Design review of an antibody Fv against an Lrp/AsnC family regulator

The surface covered by this antibody Fv took in two helices, a strand and nearby loops of an Lrp/AsnC family transcriptional regulator from a Chloroflexota bacterium. It offered several lysines, some acidic side chains and a small hydrophobic patch. Every structure and effect described here was computed, and none rests on a binding measurement.

The target, possibly a single domain of the protein: MCWLEGVGRGRKVHMRAYVLVGTQGDARQVVQKIRALKGVKEADAVWGPSDVIALVEVDSWQELSDLVAGHMRAIAGVTSTDTRIVL

The starting Fv: VH: QVQLVQSGAEVKKPGASVKVSCKASGYTFTDYDMHWVRQAPGQGLEYMGWINPYNGNTNYAQKFQGRVTMTRDTSISTVYMEVRRLRSDDTAVYYCATEYDETHVWGQGTLVTVSS VL: DIVMTQSPSSLSASVGDRVTITCRASQNINKYLHWYQHEPGKAPKLLIYAATTLQGGVTSRFSGSGSGTDFTLTISTLQPEDFATYYCLQDLLKPWTFGGGTKVDIK

This is the structural model for those sequences.
Amino acid sequence: MCWLEGVGRGRKVHMRAYVLVGTQGDARQVVQKIRALKGVKEADAVWGPSDVIALVEVDSWQELSDLVAGHMRAIAGVTSTDTRIVL
Amino acid sequence: QVQLVQSGAEVKKPGASVKVSCKASGYTFTDYDMHWVRQAPGQGLEYMGWINPYNGNTNYAQKFQGRVTMTRDTSISTVYMEVRRLRSDDTAVYYCATEYDETHVWGQGTLVTVSS
Amino acid sequence: DIVMTQSPSSLSASVGDRVTITCRASQNINKYLHWYQHEPGKAPKLLIYAATTLQGGVTSRFSGSGSGTDFTLTISTLQPEDFATYYCLQDLLKPWTFGGGTKVDIK
Repeated sequence: MCWLEGVGRGRKVHMRAYVLVGTQGDARQVVQKIRALKGVKEADAVWGPSDVIALVEVDSWQELSDLVAGHMRAIAGVTSTDTRIVL
Repeated sequence: QVQLVQSGAEVKKPGASVKVSCKASGYTFTDYDMHWVRQAPGQGLEYMGWINPYNGNTNYAQKFQGRVTMTRDTSISTVYMEVRRLRSDDTAVYYCATEYDETHVWGQGTLVTVSS
Repeated sequence: DIVMTQSPSSLSASVGDRVTITCRASQNINKYLHWYQHEPGKAPKLLIYAATTLQGGVTSRFSGSGSGTDFTLTISTLQPEDFATYYCLQDLLKPWTFGGGTKVDIK
């Protein structure tokens, strides 16, 4: 029984993505909250069409979806996200 | 084989400072945040803060803001945690822990005793 | 900060009893909830990670369930060595936050 769980754990899918984040209000507060999320390697406020760019590293598509759609978008001040997966 | 090894126990007087080291091995040091947690005798686990070893950014729990400094030396894969202006209620075992993978790896703990 | 509300704060149970400990998160933390067993003077011992996954080397008497905001640790058949304090920990959002702990005393 338990050995099947070990098979699933033996391989990690290391995924990197840039998430372009639109914000309303203080982008620096949003940046700090994004940096505090598990899976976020960097986040910076930037000039340009997006207000924040985040670099994320996660181990699955589900984890990426949870991070961006579930948690990042829930941050007060986040109005949009656009995820660009690194090839 | 991921391992965190902390510096040895310390005895300090009130008002002094202590600096505890935590050396990481078995993984890419800069990929995962390093956290510090302590436990005073008879108390629960108390979170102190974290450092991002990639860029050196830190965040301290409000209770420790102004008294704690965390730094890292990426050349030796080591994080340092310093508590200043020690008082008797800082007597605790101090742990480093990494967010490696979906699990956590903990250092062995460093007893810091603050006594007159 | 994400507040973790753990209950009960303590309990007494007999060897062989089924023990249930709960944690509730103040916001959705998906699967980012971990259960620790802690004995004073030792490093916390991870029992369950990602809400439901048994850590290697941990007895199958321990199980975890839940996702989102409501989580449960179950000890199916309490043994004398299970006398300890148990903590939930969320690591979705820094700072890490712990539940208040549950001290399990053998009756």

Residues are numbered sequentially along each chain, without an antibody numbering scheme. In the starting model, the light chain's third loop lay along target Ala36, Leu37 and Lys38, and its first loop reached target Asp66 and His71. The heavy chain met target Lys12, Lys41 and Glu42. Each step was made on the working design, the best one up to that point, and compared with it.

Step 1 combined heavy-chain Tyr54→Ser / light-chain Leu92→Asp. The tyrosine had rested against target Glu42 and hydrogen-bonded to it, while the leucine had leaned on target His71 and made a backbone hydrogen bond with target Lys38. Computed binding went down sharply, and the starting design stayed in place. No reliable complex could be modelled. Both replacements removed packing surface, but their effects could not be separated.

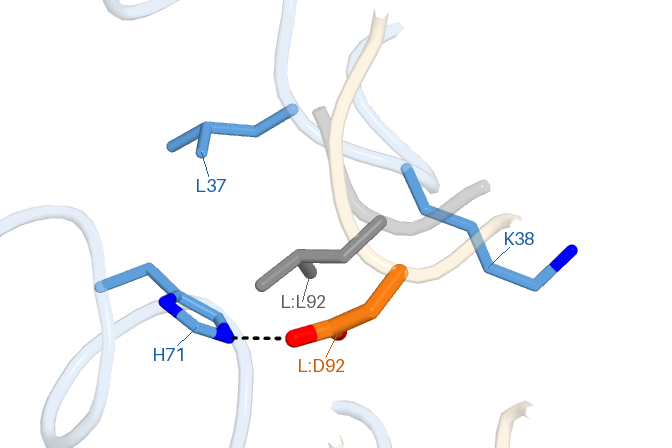
Light-chain Leu92→Asp near target Leu37, Lys38 and His71, with the old side chain in gray, the new one in orange and target residues in blue. These views use one predicted model apiece and draw its polar contacts as dashes; some don't hold up in repeat predictions, and the text doesn't count them.

Step 2 tried light-chain Leu93→Ile, where the leucine had covered target Ala36 and Leu37. Computed binding stayed about level, and the replacement was not kept. Isoleucine packed against Leu37 alone, and a backbone hydrogen bond between heavy-chain Thr30 and target Lys41 disappeared. The patch apparently tolerated either shape of aliphatic side chain.

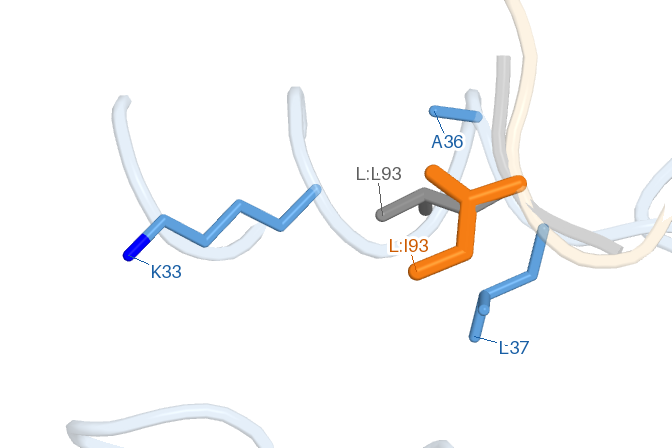
Light-chain Leu93→Ile beside target Lys33, Ala36 and Leu37.

In step 3, heavy-chain Glu102→Asp shortened an acid in the third heavy-chain loop that had only grazed target Lys12. Computed binding went up, and this became the working design. The aspartate formed a salt bridge with Lys12, although it also lay near the like charge of target Asp59. Since the side chain's charge was unchanged, the gain probably came from better placement of the carboxylate.

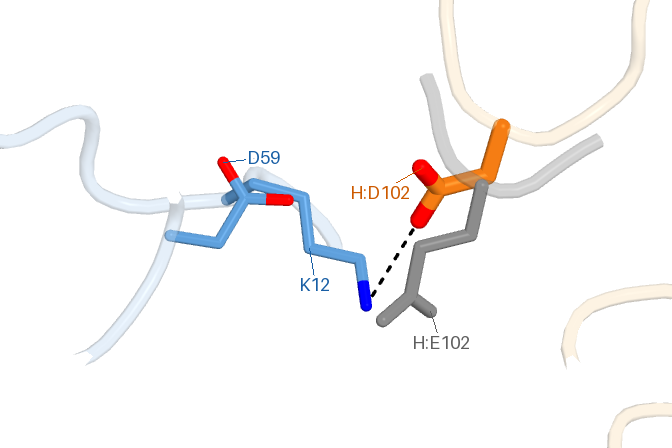
Heavy-chain Glu102→Asp with target Lys12 and Asp59.

Step 4 made heavy-chain Asn52→Asp in the second heavy-chain loop, where the asparagine had been in faint contact with target Lys41. Computed binding went up by a large margin, and the replacement was carried forward. The Fv shifted, and both Asp52 and heavy-chain Asp33 formed salt bridges with target Arg35, which also came close to the positive light-chain Lys94. Adding charge with almost no change in size seemed to have created an acidic site for this helix arginine.

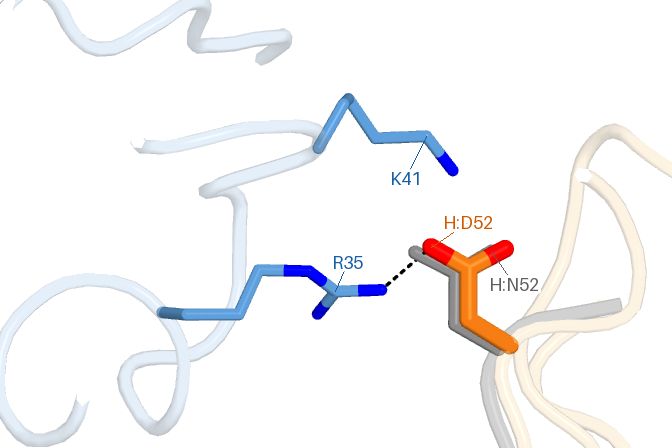
Heavy-chain Asn52→Asp with target Arg35 and Lys41, the old binder laid onto the new pose.

Step 5 paired heavy-chain Asp52→Trp / light-chain Leu93→Ile, changing one partner of target Arg35 and the leucine over target Ala36 and Leu37. Computed binding went down, so neither was retained. In a different pose, the tryptophan lay against target Lys41, Leu55 and Glu57, and the isoleucine hardly reached its patch. Isoleucine had been neutral on an earlier design, which made the exchange of an acid for a bulky ring the likelier cause, though it was not tested alone.

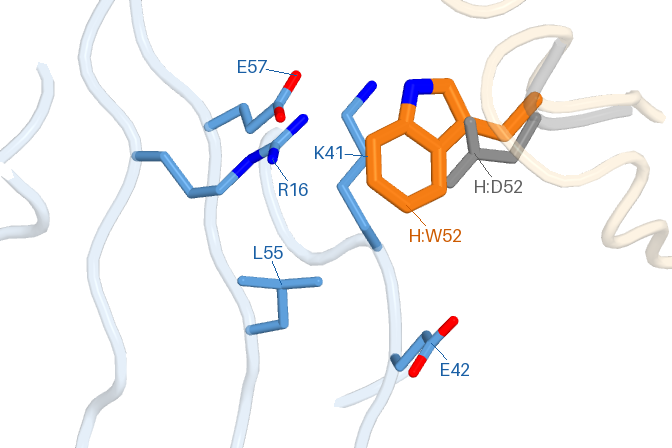
Heavy-chain Asp52→Trp among target Arg16, Lys41, Glu42, Leu55 and Glu57, the old binder laid onto the new pose.

The replacements in step 6 were heavy-chain Tyr100→Glu / light-chain Lys94→Ile. The tyrosine had no consistent contact with the target. The lysine had sat near target Arg35, packing against target Ala36 and sharing a backbone hydrogen bond with it. Computed binding went down steeply, and the pair was dropped. The prediction gave no trustworthy pose, and this step alone could not show which replacement was responsible.

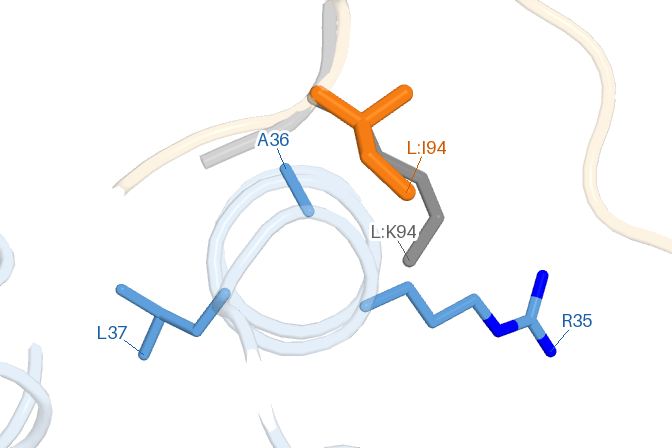
Light-chain Lys94→Ile near target Arg35, Ala36 and Leu37.

Step 7 introduced light-chain Leu92→Arg. In the working design, this leucine packed between target Leu37 and His71 and held its backbone hydrogen bond to target Lys38. Computed binding went down, and the leucine stayed. Arginine preserved that bond and the His71 contact, and added a hydrogen bond to the Lys38 backbone. However, the pose moved and both heavy-chain salt bridges to target Arg35 were lost, which plausibly outweighed the local gain.

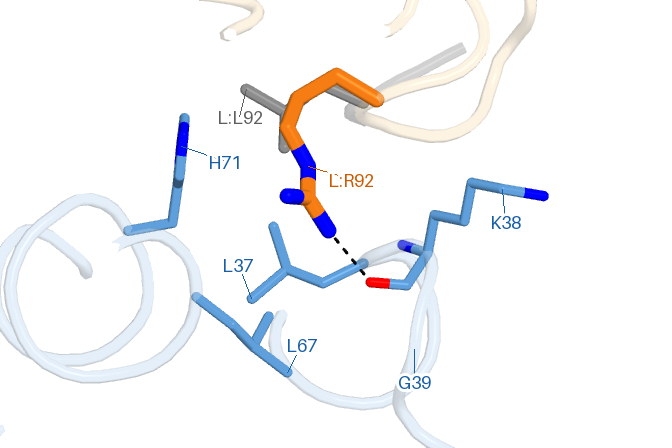
Light-chain Leu92→Arg with target Leu37, Lys38, Gly39, Leu67 and His71.

Step 8 turned to the first light-chain loop with Asn30→Lys. The asparagine had lain against target Asp66 and hydrogen-bonded to target His71. A large drop in computed binding followed, and the replacement was discarded. No dependable pose emerged. A lysine might have been expected to pair with Asp66, but this spot may have needed a short polar side chain that fitted against the helix.

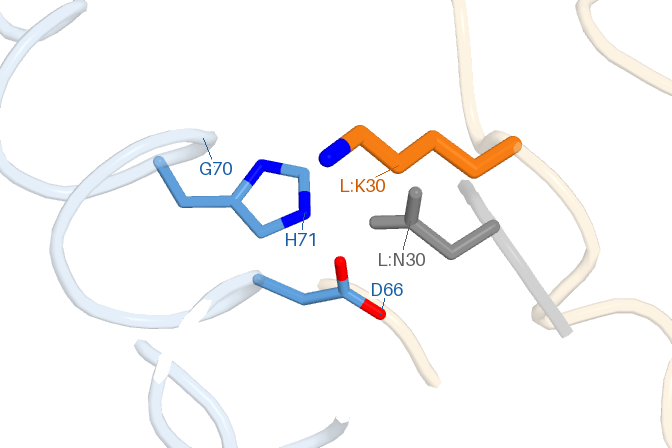
Light-chain Asn30→Lys near target Asp66, Gly70 and His71.

In step 9, light-chain Leu93→Glu put an acid in place of the leucine covering target Ala36 and Leu37. Computed binding went down, leaving the working design as it was. The pose shifted, and the glutamate only brushed those two residues. In this setting, it probably gave up hydrophobic contact without gaining anything in return.

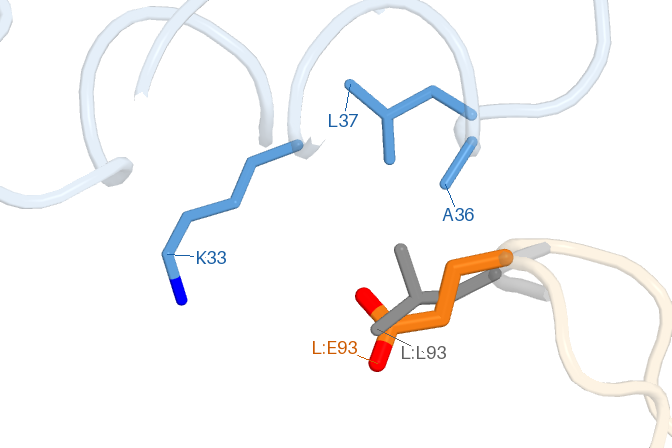
Light-chain Leu93→Glu beside target Lys33, Ala36 and Leu37.

Step 10 joined heavy-chain Asp102→Asn / light-chain Leu93→Phe. The aspartate had bridged to target Lys12 near target Asp59, and the leucine had packed on target Ala36 and Leu37. Computed binding went far down, and both were set aside. Phenylalanine still covered the patch, but asparagine made no lasting contact. In the shifted pose, heavy-chain Asp31 reached target His14 and heavy-chain Tyr32 reached Asp59, while both bridges to target Arg35 and the packing of light-chain Asn30 on target Asp66 vanished. The new contacts apparently did not make up for these losses, and either replacement could have caused the movement.

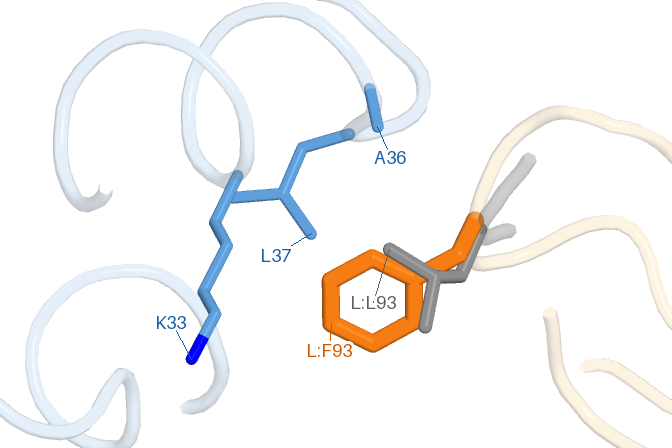
Light-chain Leu93→Phe beside target Lys33, Ala36 and Leu37.

Step 11 tested heavy-chain Asp101→Trp. This aspartate had bridged to target Lys12 at the start but by now scarcely touched it. Computed binding was essentially unchanged, and the aspartate remained. With some movement of the Fv, the tryptophan spread over target Lys12, Val13 and His14. The position evidently had room for a ring, but the contacts did not explain why the extra packing brought no benefit.

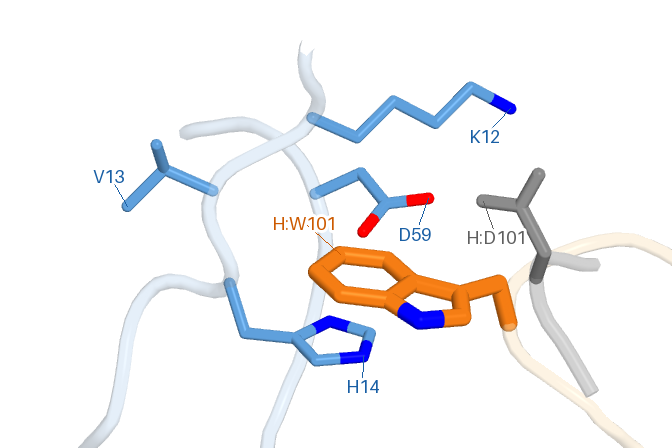
Heavy-chain Asp101→Trp with target Lys12, Val13, His14 and Asp59.

Step 12 made two heavy-chain replacements, Asp31→His / Trp50→Phe. The aspartate had a backbone hydrogen bond with target Lys41, and the tryptophan had lightly touched target Arg35 and Ala36. Computed binding went down heavily, and neither was kept. Histidine made only slight contact with Lys41, and phenylalanine had no stable contact. The pose moved, again losing both Arg35 bridges and the packing of light-chain Asn30 on target Asp66. Either original residue may have helped hold the Fv in position.

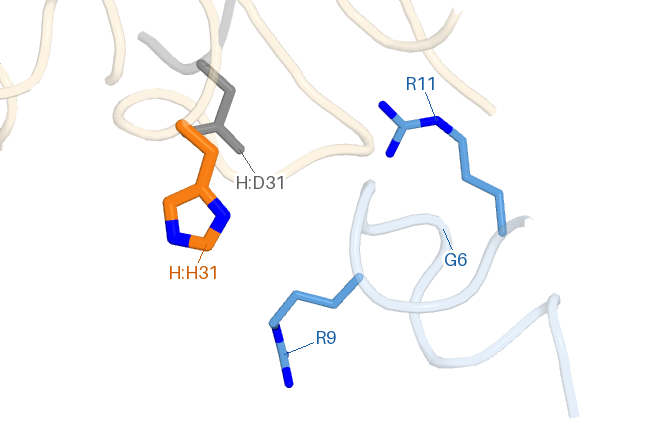
Heavy-chain Asp31→His with target Gly6, Arg9 and Arg11.

Step 13 took light-chain Lys94→Ile by itself, at the residue that lay near target Arg35 and met target Ala36 through packing and a backbone hydrogen bond. Computed binding went down sharply, so lysine stayed. Again there was no credible pose, showing that this replacement could account for step 6 without any effect from heavy-chain Tyr100→Glu. The contacts offered little explanation, since isoleucine removed a like-charge pairing and could in principle keep the backbone bond. Its branched side chain may have disturbed the loop.

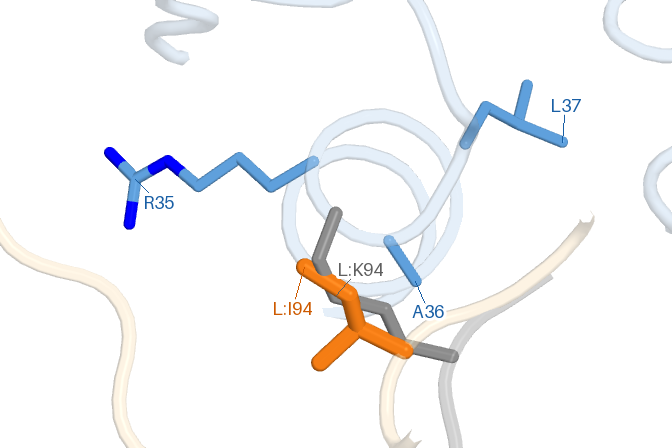
Light-chain Lys94→Ile on its own, near target Arg35, Ala36 and Leu37.

Step 14 brought together light-chain Leu92→Arg / Leu93→Glu. Between them, the leucines had packed on target Ala36, Leu37 and His71, with Leu92 also bonded to the backbone of target Lys38. Computed binding went up, and the pair entered the working design, even though each had lowered it alone. In the adjusted pose, arginine again made two hydrogen bonds to the Lys38 backbone and rested on His71, while glutamate packed against Leu37. This time the bridges to target Arg35 survived. The neighboring opposite charges may have balanced each other, allowing the extra hydrogen bond without displacing the heavy chain.

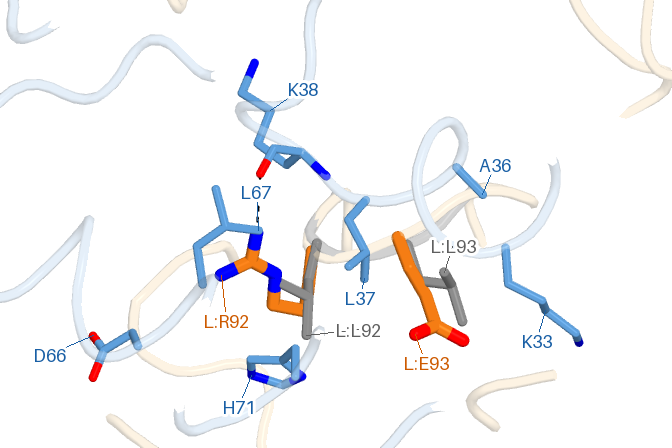
Light-chain Leu92→Arg / Leu93→Glu with target Ala36, Leu37, Lys38, Asp66, Leu67 and His71.

Step 15 tried heavy-chain Glu99→Tyr, at an acid that formed a salt bridge with target Lys38. The result was a large fall in computed binding, and the glutamate was retained. The complex could not be placed with confidence. Tyrosine removed the charge and added bulk beside a lysine already flanked by light-chain Tyr32 and Asp91, and either change could have spoiled the fit.

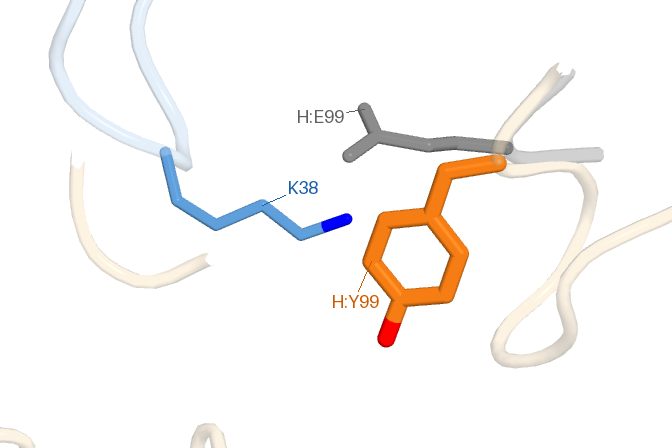
Heavy-chain Glu99→Tyr near target Lys38, the variant laid onto the earlier design's pose.

Step 16 combined heavy-chain Asp33→Tyr / light-chain Asn28→Gly. The aspartate had bridged to target Arg35, whereas the asparagine had just skimmed target His71. Computed binding went down a long way, and the working design stood. No convincing pose was found. Loss of the Arg35 partner was a natural suspect, but glycine could also have loosened the light-chain loop, and neither was tried separately.

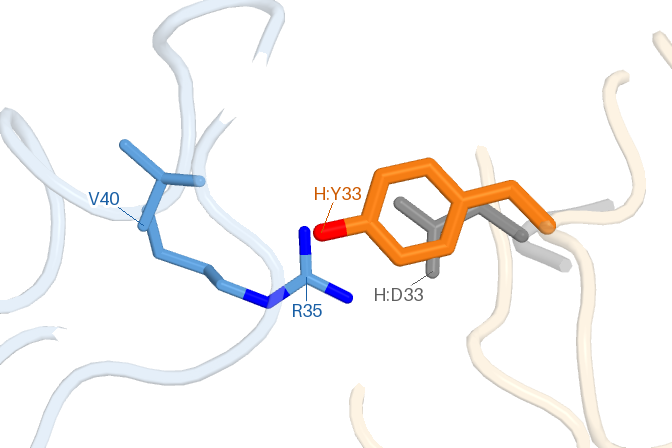
Heavy-chain Asp33→Tyr near target Arg35 and Val40, the variant laid onto the earlier design's pose.

In step 17, heavy-chain Asp52→Glu lengthened the other acid bridging to target Arg35. Computed binding held roughly steady, and the aspartate was kept. Glutamate made only marginal contact with the arginine. Together with step 4, this suggested that negative charge in that region mattered more than a direct salt bridge from position 52.

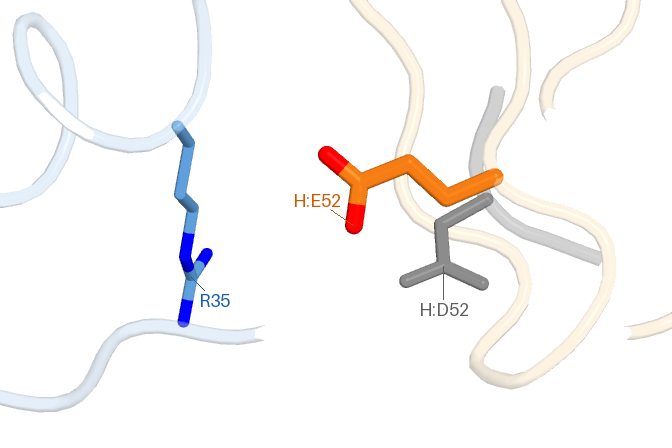
Heavy-chain Asp52→Glu with target Arg35.

The best design overall came from step 14 and carried heavy-chain Asn52→Asp / Glu102→Asp and light-chain Leu92→Arg / Leu93→Glu. Its computed binding was far above that of the start, and its interface was predicted with confidence.

The final Fv: VH: QVQLVQSGAEVKKPGASVKVSCKASGYTFTDYDMHWVRQAPGQGLEYMGWIDPYNGNTNYAQKFQGRVTMTRDTSISTVYMEVRRLRSDDTAVYYCATEYDDTHVWGQGTLVTVSS VL: DIVMTQSPSSLSASVGDRVTITCRASQNINKYLHWYQHEPGKAPKLLIYAATTLQGGVTSRFSGSGSGTDFTLTISTLQPEDFATYYCLQDREKPWTFGGGTKVDIK

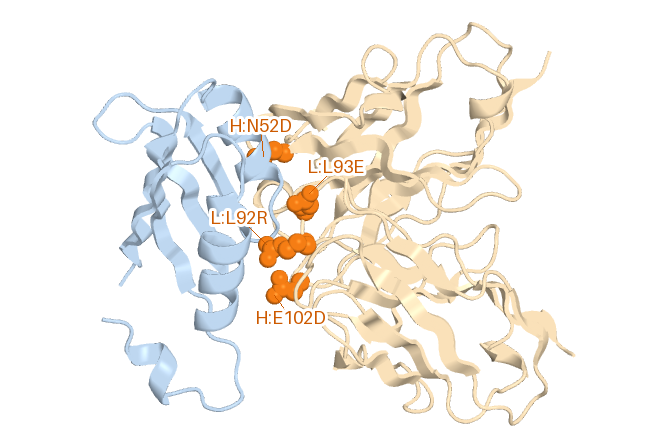
The whole final complex, with the target in pale blue, the binder in pale orange and side chains that differ from the start as orange spheres.

The predictions favored a binder that met the target's basic side chains with well-placed acids. Target Arg35 paired with heavy-chain Asp33 and Asp52, with glutamate also tolerated at 52, and target Lys12 was better served by aspartate than glutamate at heavy-chain 102. Target Lys38 was held by heavy-chain Glu99 and light-chain Asp91, with light-chain Tyr32 packed alongside. Heavy-chain Asp31 kept a backbone hydrogen bond with target Lys41.

Along target Ala36 to Lys38, the predictions favored backbone hydrogen bonds from light-chain positions 92 and 94, with lysine at 94 and arginine and glutamate together at 92 and 93. The helix bearing target Asp66 and His71 suited the short, polar light-chain Asn30, and in the final model light-chain Lys31 also bridged to target Glu63.

The predictions argued against isoleucine at light-chain 94, lysine at light-chain 30, and either half of the Arg92 and Glu93 pair alone. They also disfavored designs with aromatic rings in place of the acids at heavy-chain 33, 52 or 99, although only 99 was tested singly. Added packing was not enough to raise computed binding, and every step that was seen to pull the heavy chain's two acids off target Arg35 lowered it.